The target is the flagellar transcriptional regulator FlhD from Burkholderia mallei.

Target sequence: MSATSEMLAEINEVNLSYLLLAQRLLREDKAMGMFRMGISEELADVLVNLTLAQTVKLAASNQMLCRFRFDDHALLSSLADKGRSSAVSHAHSAILMAGQPVESLR

Starting antibody Fv, numbered sequentially along each chain: VH: QVELVQSGAEVKKPGESLKISCKGSGYTSFFYTIGWVRQAPGKGLEWMGEILINYGVIEYSPSFQGQVTISADKSISTAYLQWSSLKASDTAMYYCARYDFLKLSFDYWGQGTLVTVSS VL: DIALTQPASVSGSPGQSITISCTGTSSDVRDFEYISWYQQHPGKAPKLMIYEVSKRPSGVSNRFSGSKSGNTASLTISGLQAEDEADYYCSSSSESTDYVVFGGGTKLTVL

Computed backbone of the complex, before any changes:
């Protein structure tokens, strides 16, 4: 498998994980699921009604289905530019992002 | 090489519980389900349901909903089929098979687990 | 809800061609778009012979071919051999329901 084919397979896997998580969140609590995923009710209704076959087919895209929601470039640049390129800085950034609602990061 | 290895034959009495297994290897389980297919003695194949192991996403045939439990342990790539209280009518061969969503078909099958339920 | 009807048995002599039919009861032709065929020898697990109506997986002889007309799919075995004696099942899958349905099976006897 070429390096390009391997990266496409990784994109497909992330897409599938994303879609299945979205469906699970929306089925458990639609309003909270929409909030956590940053998606409209119209899109949420489409996603939650996809069959597994349809979900797998959609995940087999050559592009990421999810979008980066964090748009505070100054905060991100500050974290990256503190003169550190260590694993500690990377882990700190992941912790900061993983627990935050989109509003609190804007 | 794709391989599905099922647990051994079982002889049980009515009312007993049972959990049989199907261990997959040689492929990436993210994009395939493991389906369970029943074949009563001298009868045809019946689809019971399926599971996408790594995500725990389960689909049941309407005919078997509430009759069995499908589950998995993703750490060992294993799917399970479970009864809480066996009936004589549960006597059958049970196959697991890998479902390919691109082909919409079962491309690899386990060897089968014979379950015999008798008084 | 789809059901698939197959003849209970068919027979043929070595070297002949035989055809096994599989007829769906659904009014929605799209529920009959993804037909697969499985061969099962006694005491053995089924083996995929045809998928998507007419496609053969790697390692399946070109003596096996599939076709469809309306709500009837057909499996044709040419150059019939003794080893072809088995049970044959058609199956229908639908992207819209995730459900899988099997036909009742056809016993092929090679005389």
């Amino acid at each position: 498998m070429s390096a390009t084919s391997e990266m496409l397979a990784e994109i497909n896997e992330v897409n599938l994980s994303y879609l299945l998580l979205a469906q699970r969140l929306l089925r458990e609590d639609k309003a909270m699921g929409m909030f956590r995923m940053g998606i409209s009710e119209e899109l949420a209704d489409v996603l939650v009604n996809l069959t597994l076959a349809q979900t797998v087919k959609l995940a087999a895209s050559n592009q990421m289905l999810c979008r980066f929601r964090f748009d505070d470039h100054a905060l991100l640049s500050s974290l990256a530019d503190k003169g550190r390129s260590s694993a500690v800085s990377h882990a700190h950034s992941a912790i900061l992002m993983a627990g935050q609602p989109v509003e609190s990061l804007r | 090489q794709v391989e599905l290895v099922q647990s051994g034959a079982e002889v049980k009495k009515p009312g007993e519980s049972l959990k049989i297994s199907c261990k997959g290897s040689g492929y990436t389980s993210f994009f395939y389900t493991i389906g369970w297919v029943r074949q009563a003695p001298g009868k045809g194949l019946e689809w019971m349901g399926e599971i996408l192991i790594n995500y725990g996403v389960i689909e049941y045939s309407p005919s078997f909903q509430g009759q069995v439990t499908i589950s998995a342990d993703k750490s060992i790539s294993t799917a399970y089929l479970q009864w809480s209280s066996l009936k004589a009518s549960d006597t059958a061969m049970y196959y697991c098979a890998r479902y390919d969503f691109l082909k919409l078909s079962f491309d690899y099958w386990g060897q089968g687990t014979l379950v015999t339920v008798s008084s | 809800d789809i059901a698939l009807t197959q003849p209970a048995s068919v027979s043929g002599s070595p070297g002949q061609s035989i055809t096994i039919s599989c007829t769906g009861t659904s009014s929605d032709v799209r529920d009959f778009e993804y037909i697969s065929w499985y061969q099962q020898h006694p005491g053995k697990a089924p083996k995929l012979m045809i998928y998507e109506v007419s496609k053969r997986p790697s390692g399946v002889s070109n003596r096996f071919s599939g076709s469809k007309s309306g709500n009837t799919a057909s499996l044709t075995i040419s150059g019939l051999q003794a080893e072809d004696e088995a049970d044959y099942y058609c199956s229908s899958s639908s992207e819209s329901t995730d459900y899988v349905v099997f036909g009742g099976g056809t016993k092929l006897t090679v005389l």

Every structure and outcome here is a computed prediction, and none is a laboratory measurement.

For binding to the target, heavy p.Phe31Pro/light p.Asp98Asn is predicted to be inconsequential. Heavy Phe31 lies against target Asn12, Glu13 and Leu16, whereas proline only grazes target Val56. Neighboring heavy Phe30 picks up target Asn12, Leu16 and Val56, which may offset the loss. Light Asn98 keeps the aspartate's hydrogen bonds to the backbone of target Leu52 and Ala53. The starting design is retained.

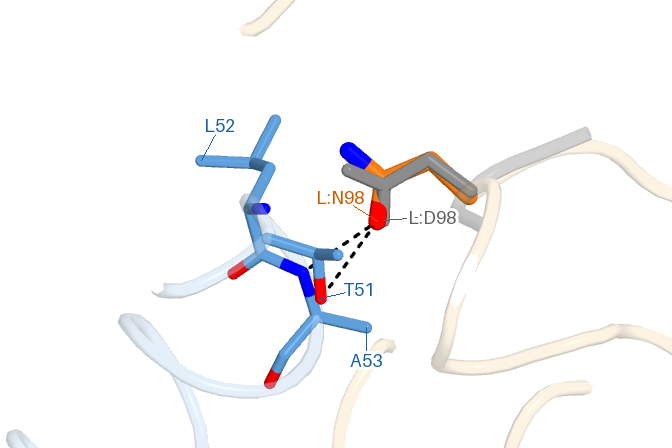
Light p.Asp98Asn is shown with the old side chain in gray, the new one in orange, and target Thr51, Leu52 and Ala53 in blue. In every panel, a dashed line is a polar contact in that particular model; the text follows the consensus of the predictions, so the two can differ.

The bottom line on heavy p.Phe30Glu/p.Phe31Asn is much poorer predicted binding. The original rings together cover target Asn12, Glu13 and Leu16. The variant cannot be placed reliably, so its contacts are unknown, but losing nonpolar surface and bringing an acid near target Glu13 are plausible costs.

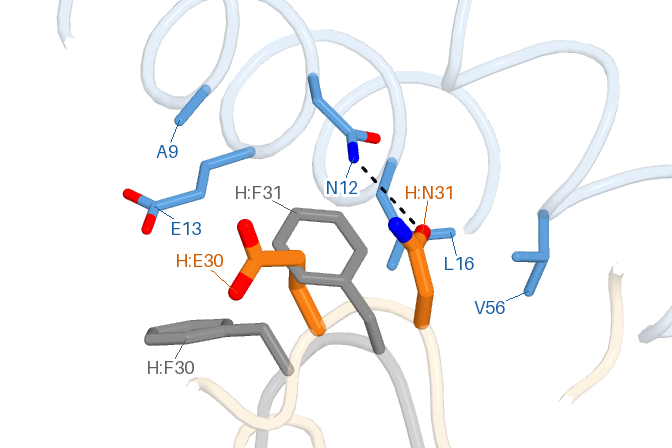
Heavy p.Phe30Glu/p.Phe31Asn appears with target Ala9, Asn12, Glu13, Leu16 and Val56.

In terms of predicted binding, heavy p.Phe101Val/light p.Asp98Leu makes the binder far inferior to the best design so far. No dependable complex emerges. Valine may be too short to replace the ring against target Leu52, Ala53 and Val56, and a leucine side chain cannot accept hydrogen bonds from the target backbone.

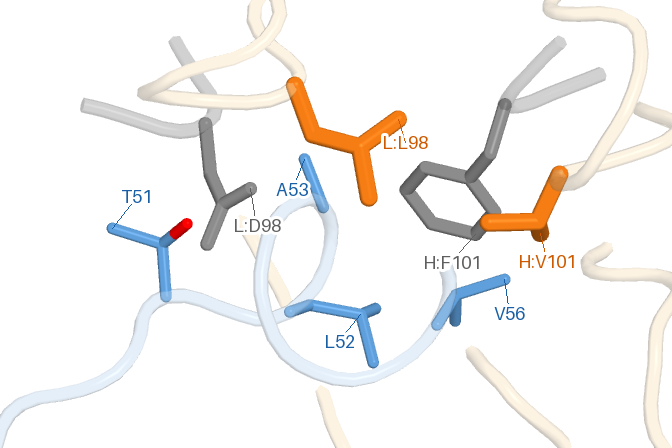
Heavy p.Phe101Val/light p.Asp98Leu appears with target Thr51, Leu52, Ala53 and Val56.

When light p.Ser96Thr/p.Asp98Asn is evaluated for binding, the computed call is neutral. Threonine, like serine, only brushes target Thr51 and Gln54. Light Asn98 retains just the hydrogen bond to the backbone of target Ala53, with no evident penalty. Neither mutation is kept.

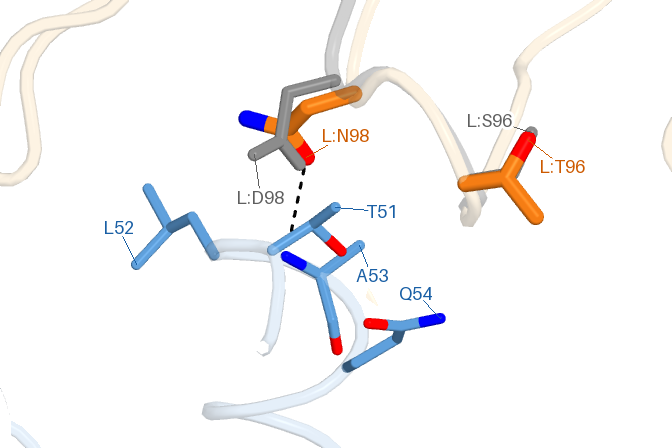
Light p.Ser96Thr/p.Asp98Asn is drawn beside target Thr51, Leu52, Ala53 and Gln54.

The heavy p.Val57Trp/light p.Asp98Asn form is expected to grip the target far less tightly. Heavy Val57 nestles against target Leu20 and Leu52, while the variant's placement is uncertain. Because the asparagine is tolerated in earlier variants, crowding by the bulky tryptophan is the likelier cause.

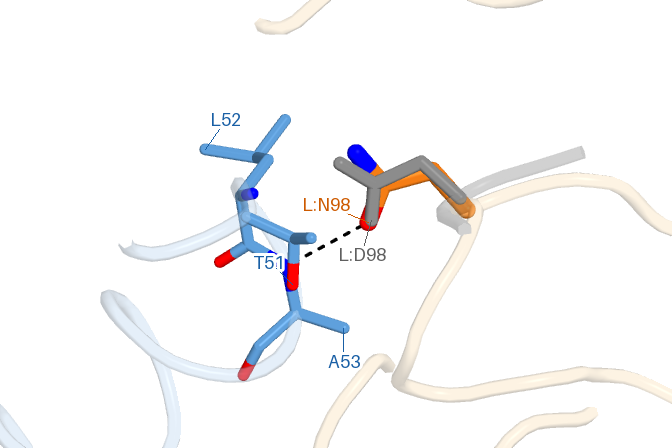
Light p.Asp98Asn is drawn beside target Thr51, Leu52 and Ala53.

For binding to the target, heavy p.Tyr55His/light p.Ser96Phe is predicted to be beneficial. Histidine preserves the tyrosine's contact with target Leu16 and Leu20 and its hydrogen bond to target Ser17, while heavy Phe30 gains target Leu16. Light Phe96 stays at the fringe, near target Thr51 and Gln54. These small shifts do not clearly explain the gain. Both mutations are carried forward.

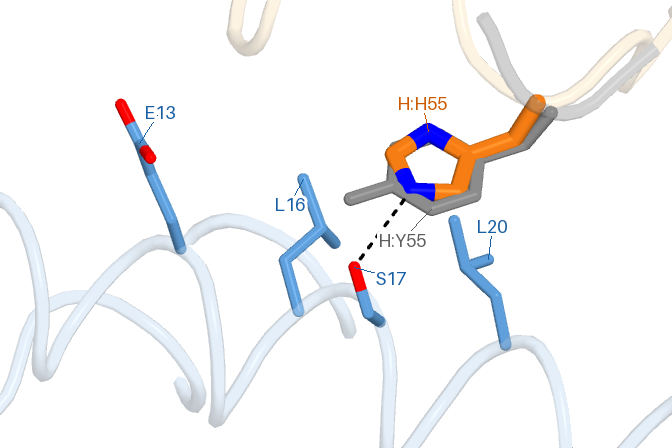
Heavy p.Tyr55His is shown with target Glu13, Leu16, Ser17 and Leu20.

The verdict on heavy p.Phe31Pro/p.Phe101Leu is greatly improved predicted binding. Proline again gives up target Asn12, Glu13 and Leu16, and heavy Phe30 adds target Asn12, Val56 and Ala59, spanning two helical segments. Heavy Leu101 keeps the ring's contacts with target Leu52, Ala53 and Val56. Proline and the smaller leucine may together make room for heavy Phe30, though their contributions are not separated. Both join the best design so far.

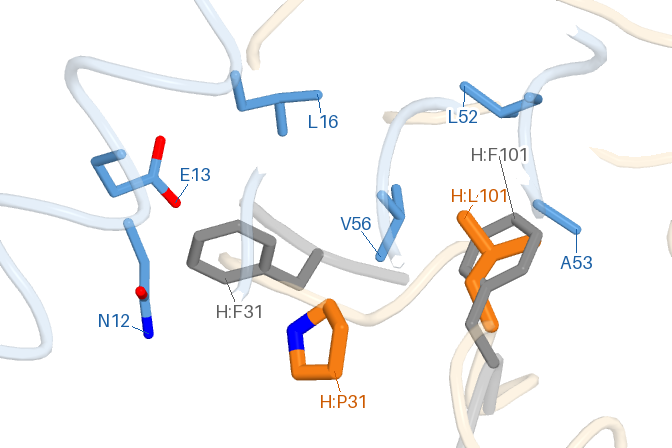
Heavy p.Phe31Pro/p.Phe101Leu appears with target Asn12, Glu13, Leu16, Leu52, Ala53 and Val56.

In terms of modelled binding, heavy p.His55Ser/light p.Tyr34Glu leaves the binder inferior to the best design so far. Histidine rests on target Leu16 and Leu20, but serine scarcely reaches the latter. Light Glu34 loses the tyrosine's faint contact with target Lys57, and light Asp98 loses its hydrogen bond to target Ala53. New contacts from heavy Leu52 and Glu59 apparently do not compensate.

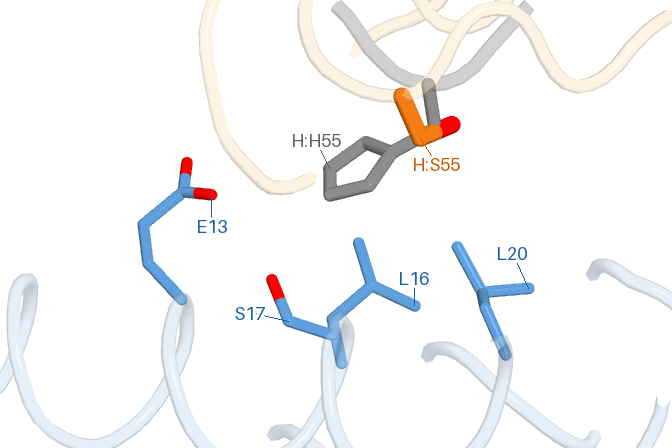
Heavy p.His55Ser is shown with target Glu13, Leu16, Ser17 and Leu20.

For heavy p.Phe30Pro/p.Leu101Tyr, the computed call on binding is strongly unfavorable. Heavy Pro30 meets target Ala9, Asn12 and Glu13 but abandons target Leu16, Val56, Ala59 and Ala60. Tyrosine keeps the leucine's partners, yet adjacent heavy Leu102 loses target Val56 and Ala60. The loss of nonpolar contact across the helices probably accounts for the decline.

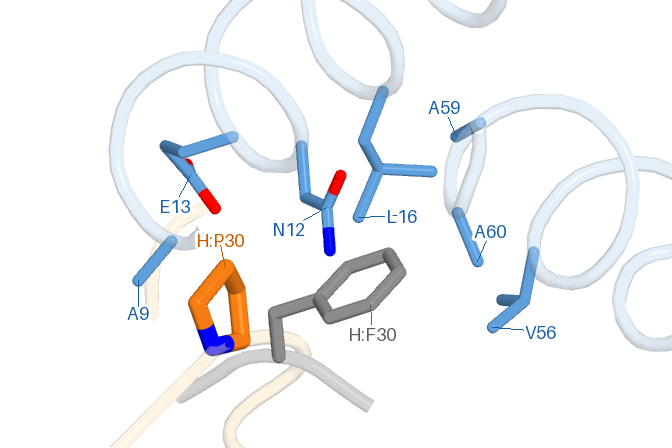
Heavy p.Phe30Pro appears with target Ala9, Asn12, Glu13, Leu16, Val56, Ala59 and Ala60.

The light p.Arg30Glu/p.Asp98Asn form is predicted to hold the target about as tightly. Light position 30 makes no lasting target contact with either charge. Light Asn98 still touches target Leu52 and bonds to the backbone of target Ala53, which seems sufficient. The variant is set aside.

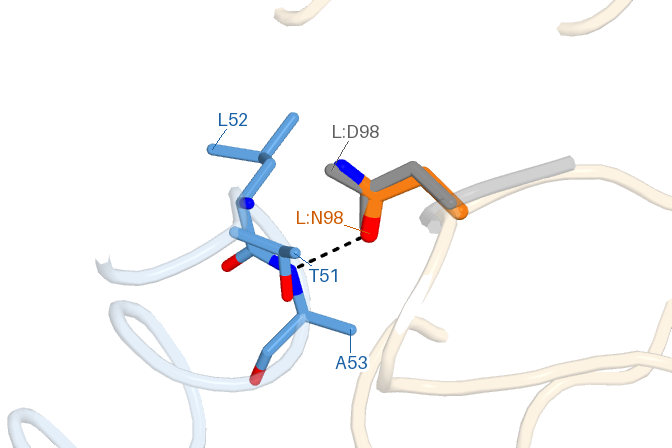
Light p.Asp98Asn is shown with target Thr51, Leu52 and Ala53.

For binding to the target, heavy p.Phe30Gln/p.His55Ser is predicted to be very harmful. Glutamine keeps only target Glu13 and Leu16 from the ring's broad footprint, and serine again withdraws from target Leu16 and hardly meets target Leu20. Replacing both rings with nonaromatic polar groups probably leaves this hydrophobic surface poorly covered.

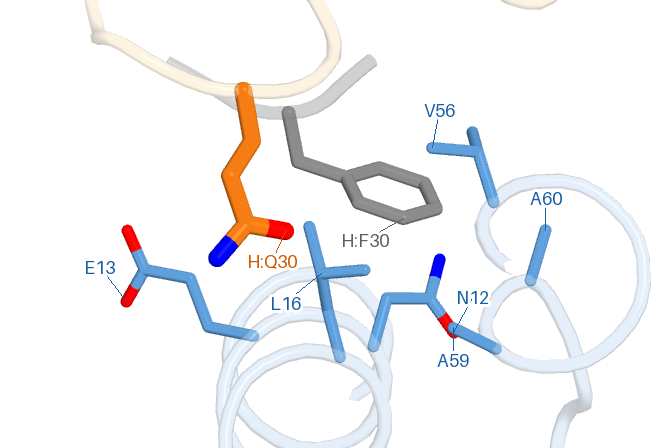
Heavy p.Phe30Gln appears with target Asn12, Glu13, Leu16, Val56, Ala59 and Ala60.

The bottom line on heavy p.His55Tyr/light p.Phe96Ser is essentially unchanged predicted binding. Tyrosine covers target Leu16 and Leu20 as histidine does, adds target Ser17 and hydrogen-bonds to target Glu13. Light Ser96 remains peripheral. This variant undoes a previously helpful pair, suggesting that its benefit depends on the surrounding sequence. Heavy His55 and light Phe96 stay.

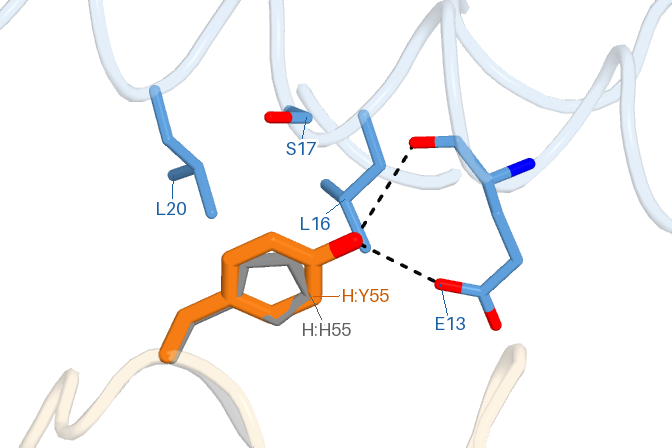
Heavy p.His55Tyr is drawn beside target Glu13, Leu16, Ser17 and Leu20.

In terms of expected binding, heavy p.Val57Ile/light p.Tyr34Trp puts the binder on par with the best design so far. Isoleucine meets target Leu20 and Leu52 as valine does, so a little extra aliphatic bulk seems acceptable. Light Trp34 makes no persistent contact, and light Glu95 loses its salt bridge to target Lys57 without a net penalty. Neither mutation is adopted.

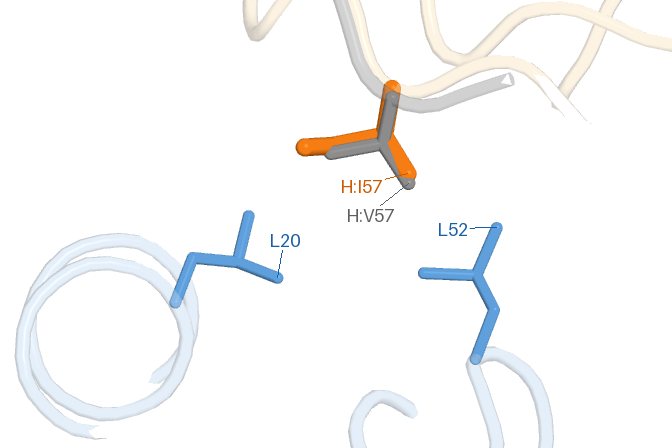
Heavy p.Val57Ile is shown with target Leu20 and Leu52.

When heavy p.Thr28Leu/light p.Glu95Asp is assessed for binding, the computed call is neutral. Neither residue at heavy position 28 engages the target steadily. The shorter light Asp95 preserves the salt bridge to target Lys57 and the backbone hydrogen bond with target Thr51, adding another with target Gln54. Either acid appears to serve, and the design is left unchanged.

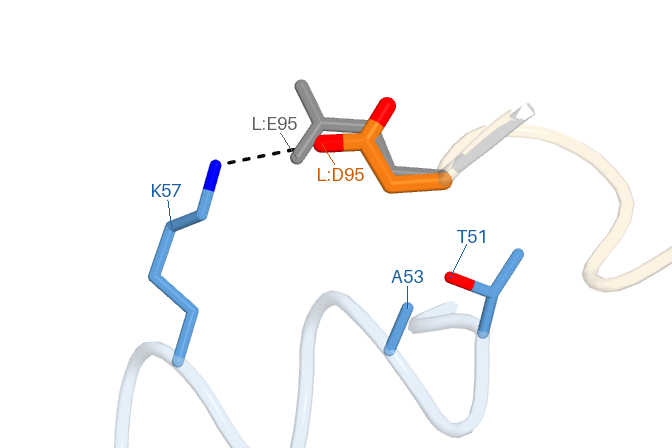
Light p.Glu95Asp appears with target Thr51, Ala53 and Lys57.

The heavy p.Thr28Arg/light p.Phe32Tyr form is predicted to grip the target more tightly. The long arginine reaches target Ala9, where threonine has no stable contact, and heavy Leu52 now meets target Leu52. Light position 32 has no steady partner before or after. The contacts point toward arginine, but it is not tested alone. Both mutations are carried forward.

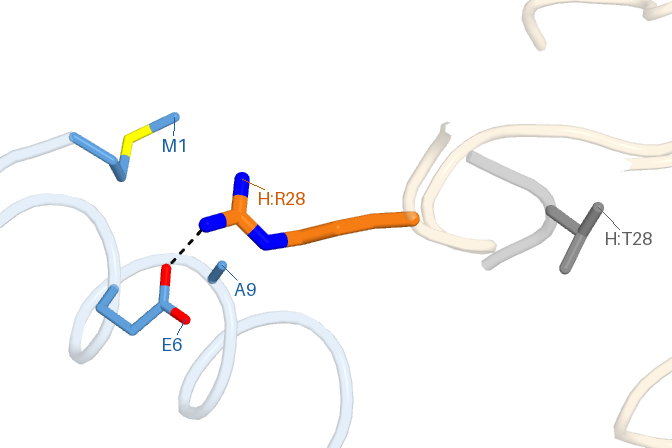
Heavy p.Thr28Arg is shown with target Met1, Glu6 and Ala9, with the old binder laid onto the new pose.

For binding to the target, heavy p.Phe30Thr/p.Leu101Tyr is modelled as very harmful. Threonine touches target Asn12 and hydrogen-bonds to target Glu13 but surrenders target Leu16, Val56, Ala59 and Ala60. Tyrosine again keeps the leucine's partners while heavy Leu102 loses contact, here with target Val56 and Lys57. A new polar bond seems a poor exchange for this packing, although either mutation could contribute.

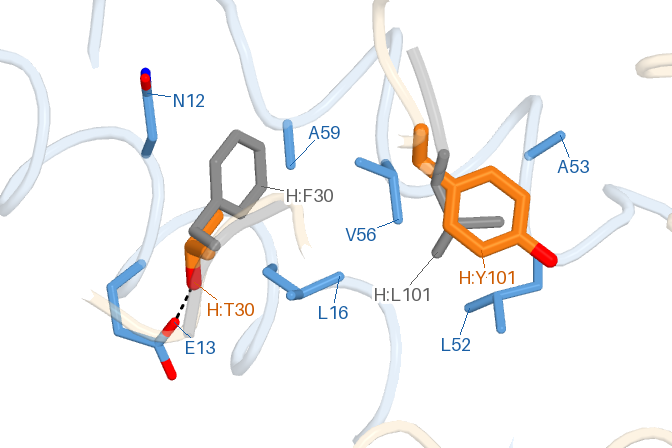
Heavy p.Phe30Thr/p.Leu101Tyr appears with target Asn12, Glu13, Leu16, Leu52, Ala53, Val56 and Ala59.

The verdict on light p.Phe96Leu/p.Asp98Gln is slightly poorer predicted binding. Leucine, like the ring, only skims target Thr51 and Gln54. Glutamine keeps the hydrogen bonds to the backbone of target Leu52 and Ala53 and adds packing against the latter. The contacts do not explain the small decline, and the variant is dropped.

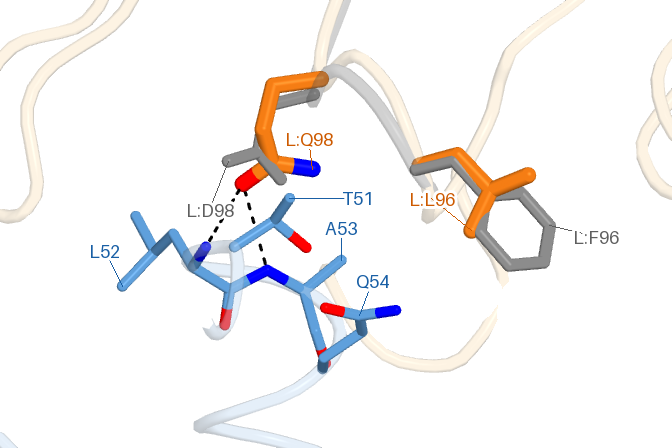
Light p.Phe96Leu/p.Asp98Gln is drawn beside target Thr51, Leu52, Ala53 and Gln54.

The best design overall carries heavy p.Thr28Arg/p.Phe31Pro/p.Tyr55His/p.Phe101Leu and light p.Phe32Tyr/p.Ser96Phe. It is predicted to bind far better than the starting design, and its interface is modelled with confidence.

Final sequence: VH: QVELVQSGAEVKKPGESLKISCKGSGYRSFPYTIGWVRQAPGKGLEWMGEILINHGVIEYSPSFQGQVTISADKSISTAYLQWSSLKASDTAMYYCARYDLLKLSFDYWGQGTLVTVSS VL: DIALTQPASVSGSPGQSITISCTGTSSDVRDYEYISWYQQHPGKAPKLMIYEVSKRPSGVSNRFSGSKSGNTASLTISGLQAEDEADYYCSSSSEFTDYVVFGGGTKLTVL

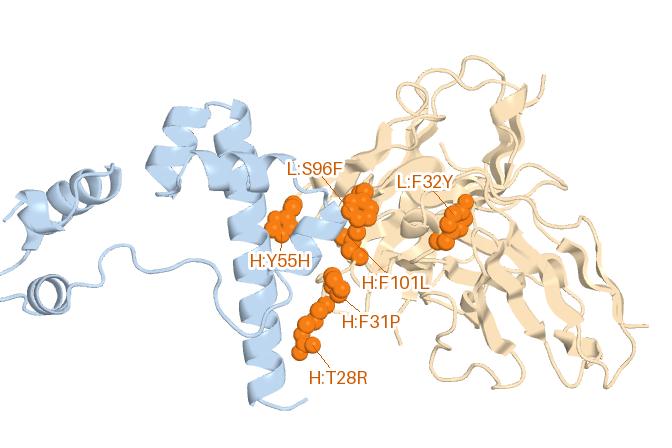
The whole final complex shows the target in pale blue, the binder in pale orange, and side chains that differ from the start as orange spheres.

Against FlhD, the predictions favor a binder that covers the nonpolar faces of the helices. Heavy Phe30 appears central, reaching from target Asn12 and Leu16 to target Val56, Ala59 and Ala60 in designs with heavy Pro31. Heavy Leu101 and Leu102 extend that cover around target Val56. Near target Leu20, the preference is for a ring capable of hydrogen bonding at heavy position 55, histidine or tyrosine, and for valine or isoleucine at heavy position 57. Heavy Arg28, favored together with light Tyr32, adds contact with target Ala9.

The light chain supplies polar recognition. Aspartate or asparagine at light position 98 suits the backbone around target Ala53, and an acid at light position 95 pairs with target Lys57, although that salt bridge appears dispensable. The predictions disfavor variants that replace heavy Phe30, shrink heavy position 55 to serine, put tryptophan at heavy position 57, put valine or tyrosine at heavy position 101, or put leucine at light position 98. Each of these cautions rests on paired mutations, and the most consistent is to keep the ring at heavy position 30.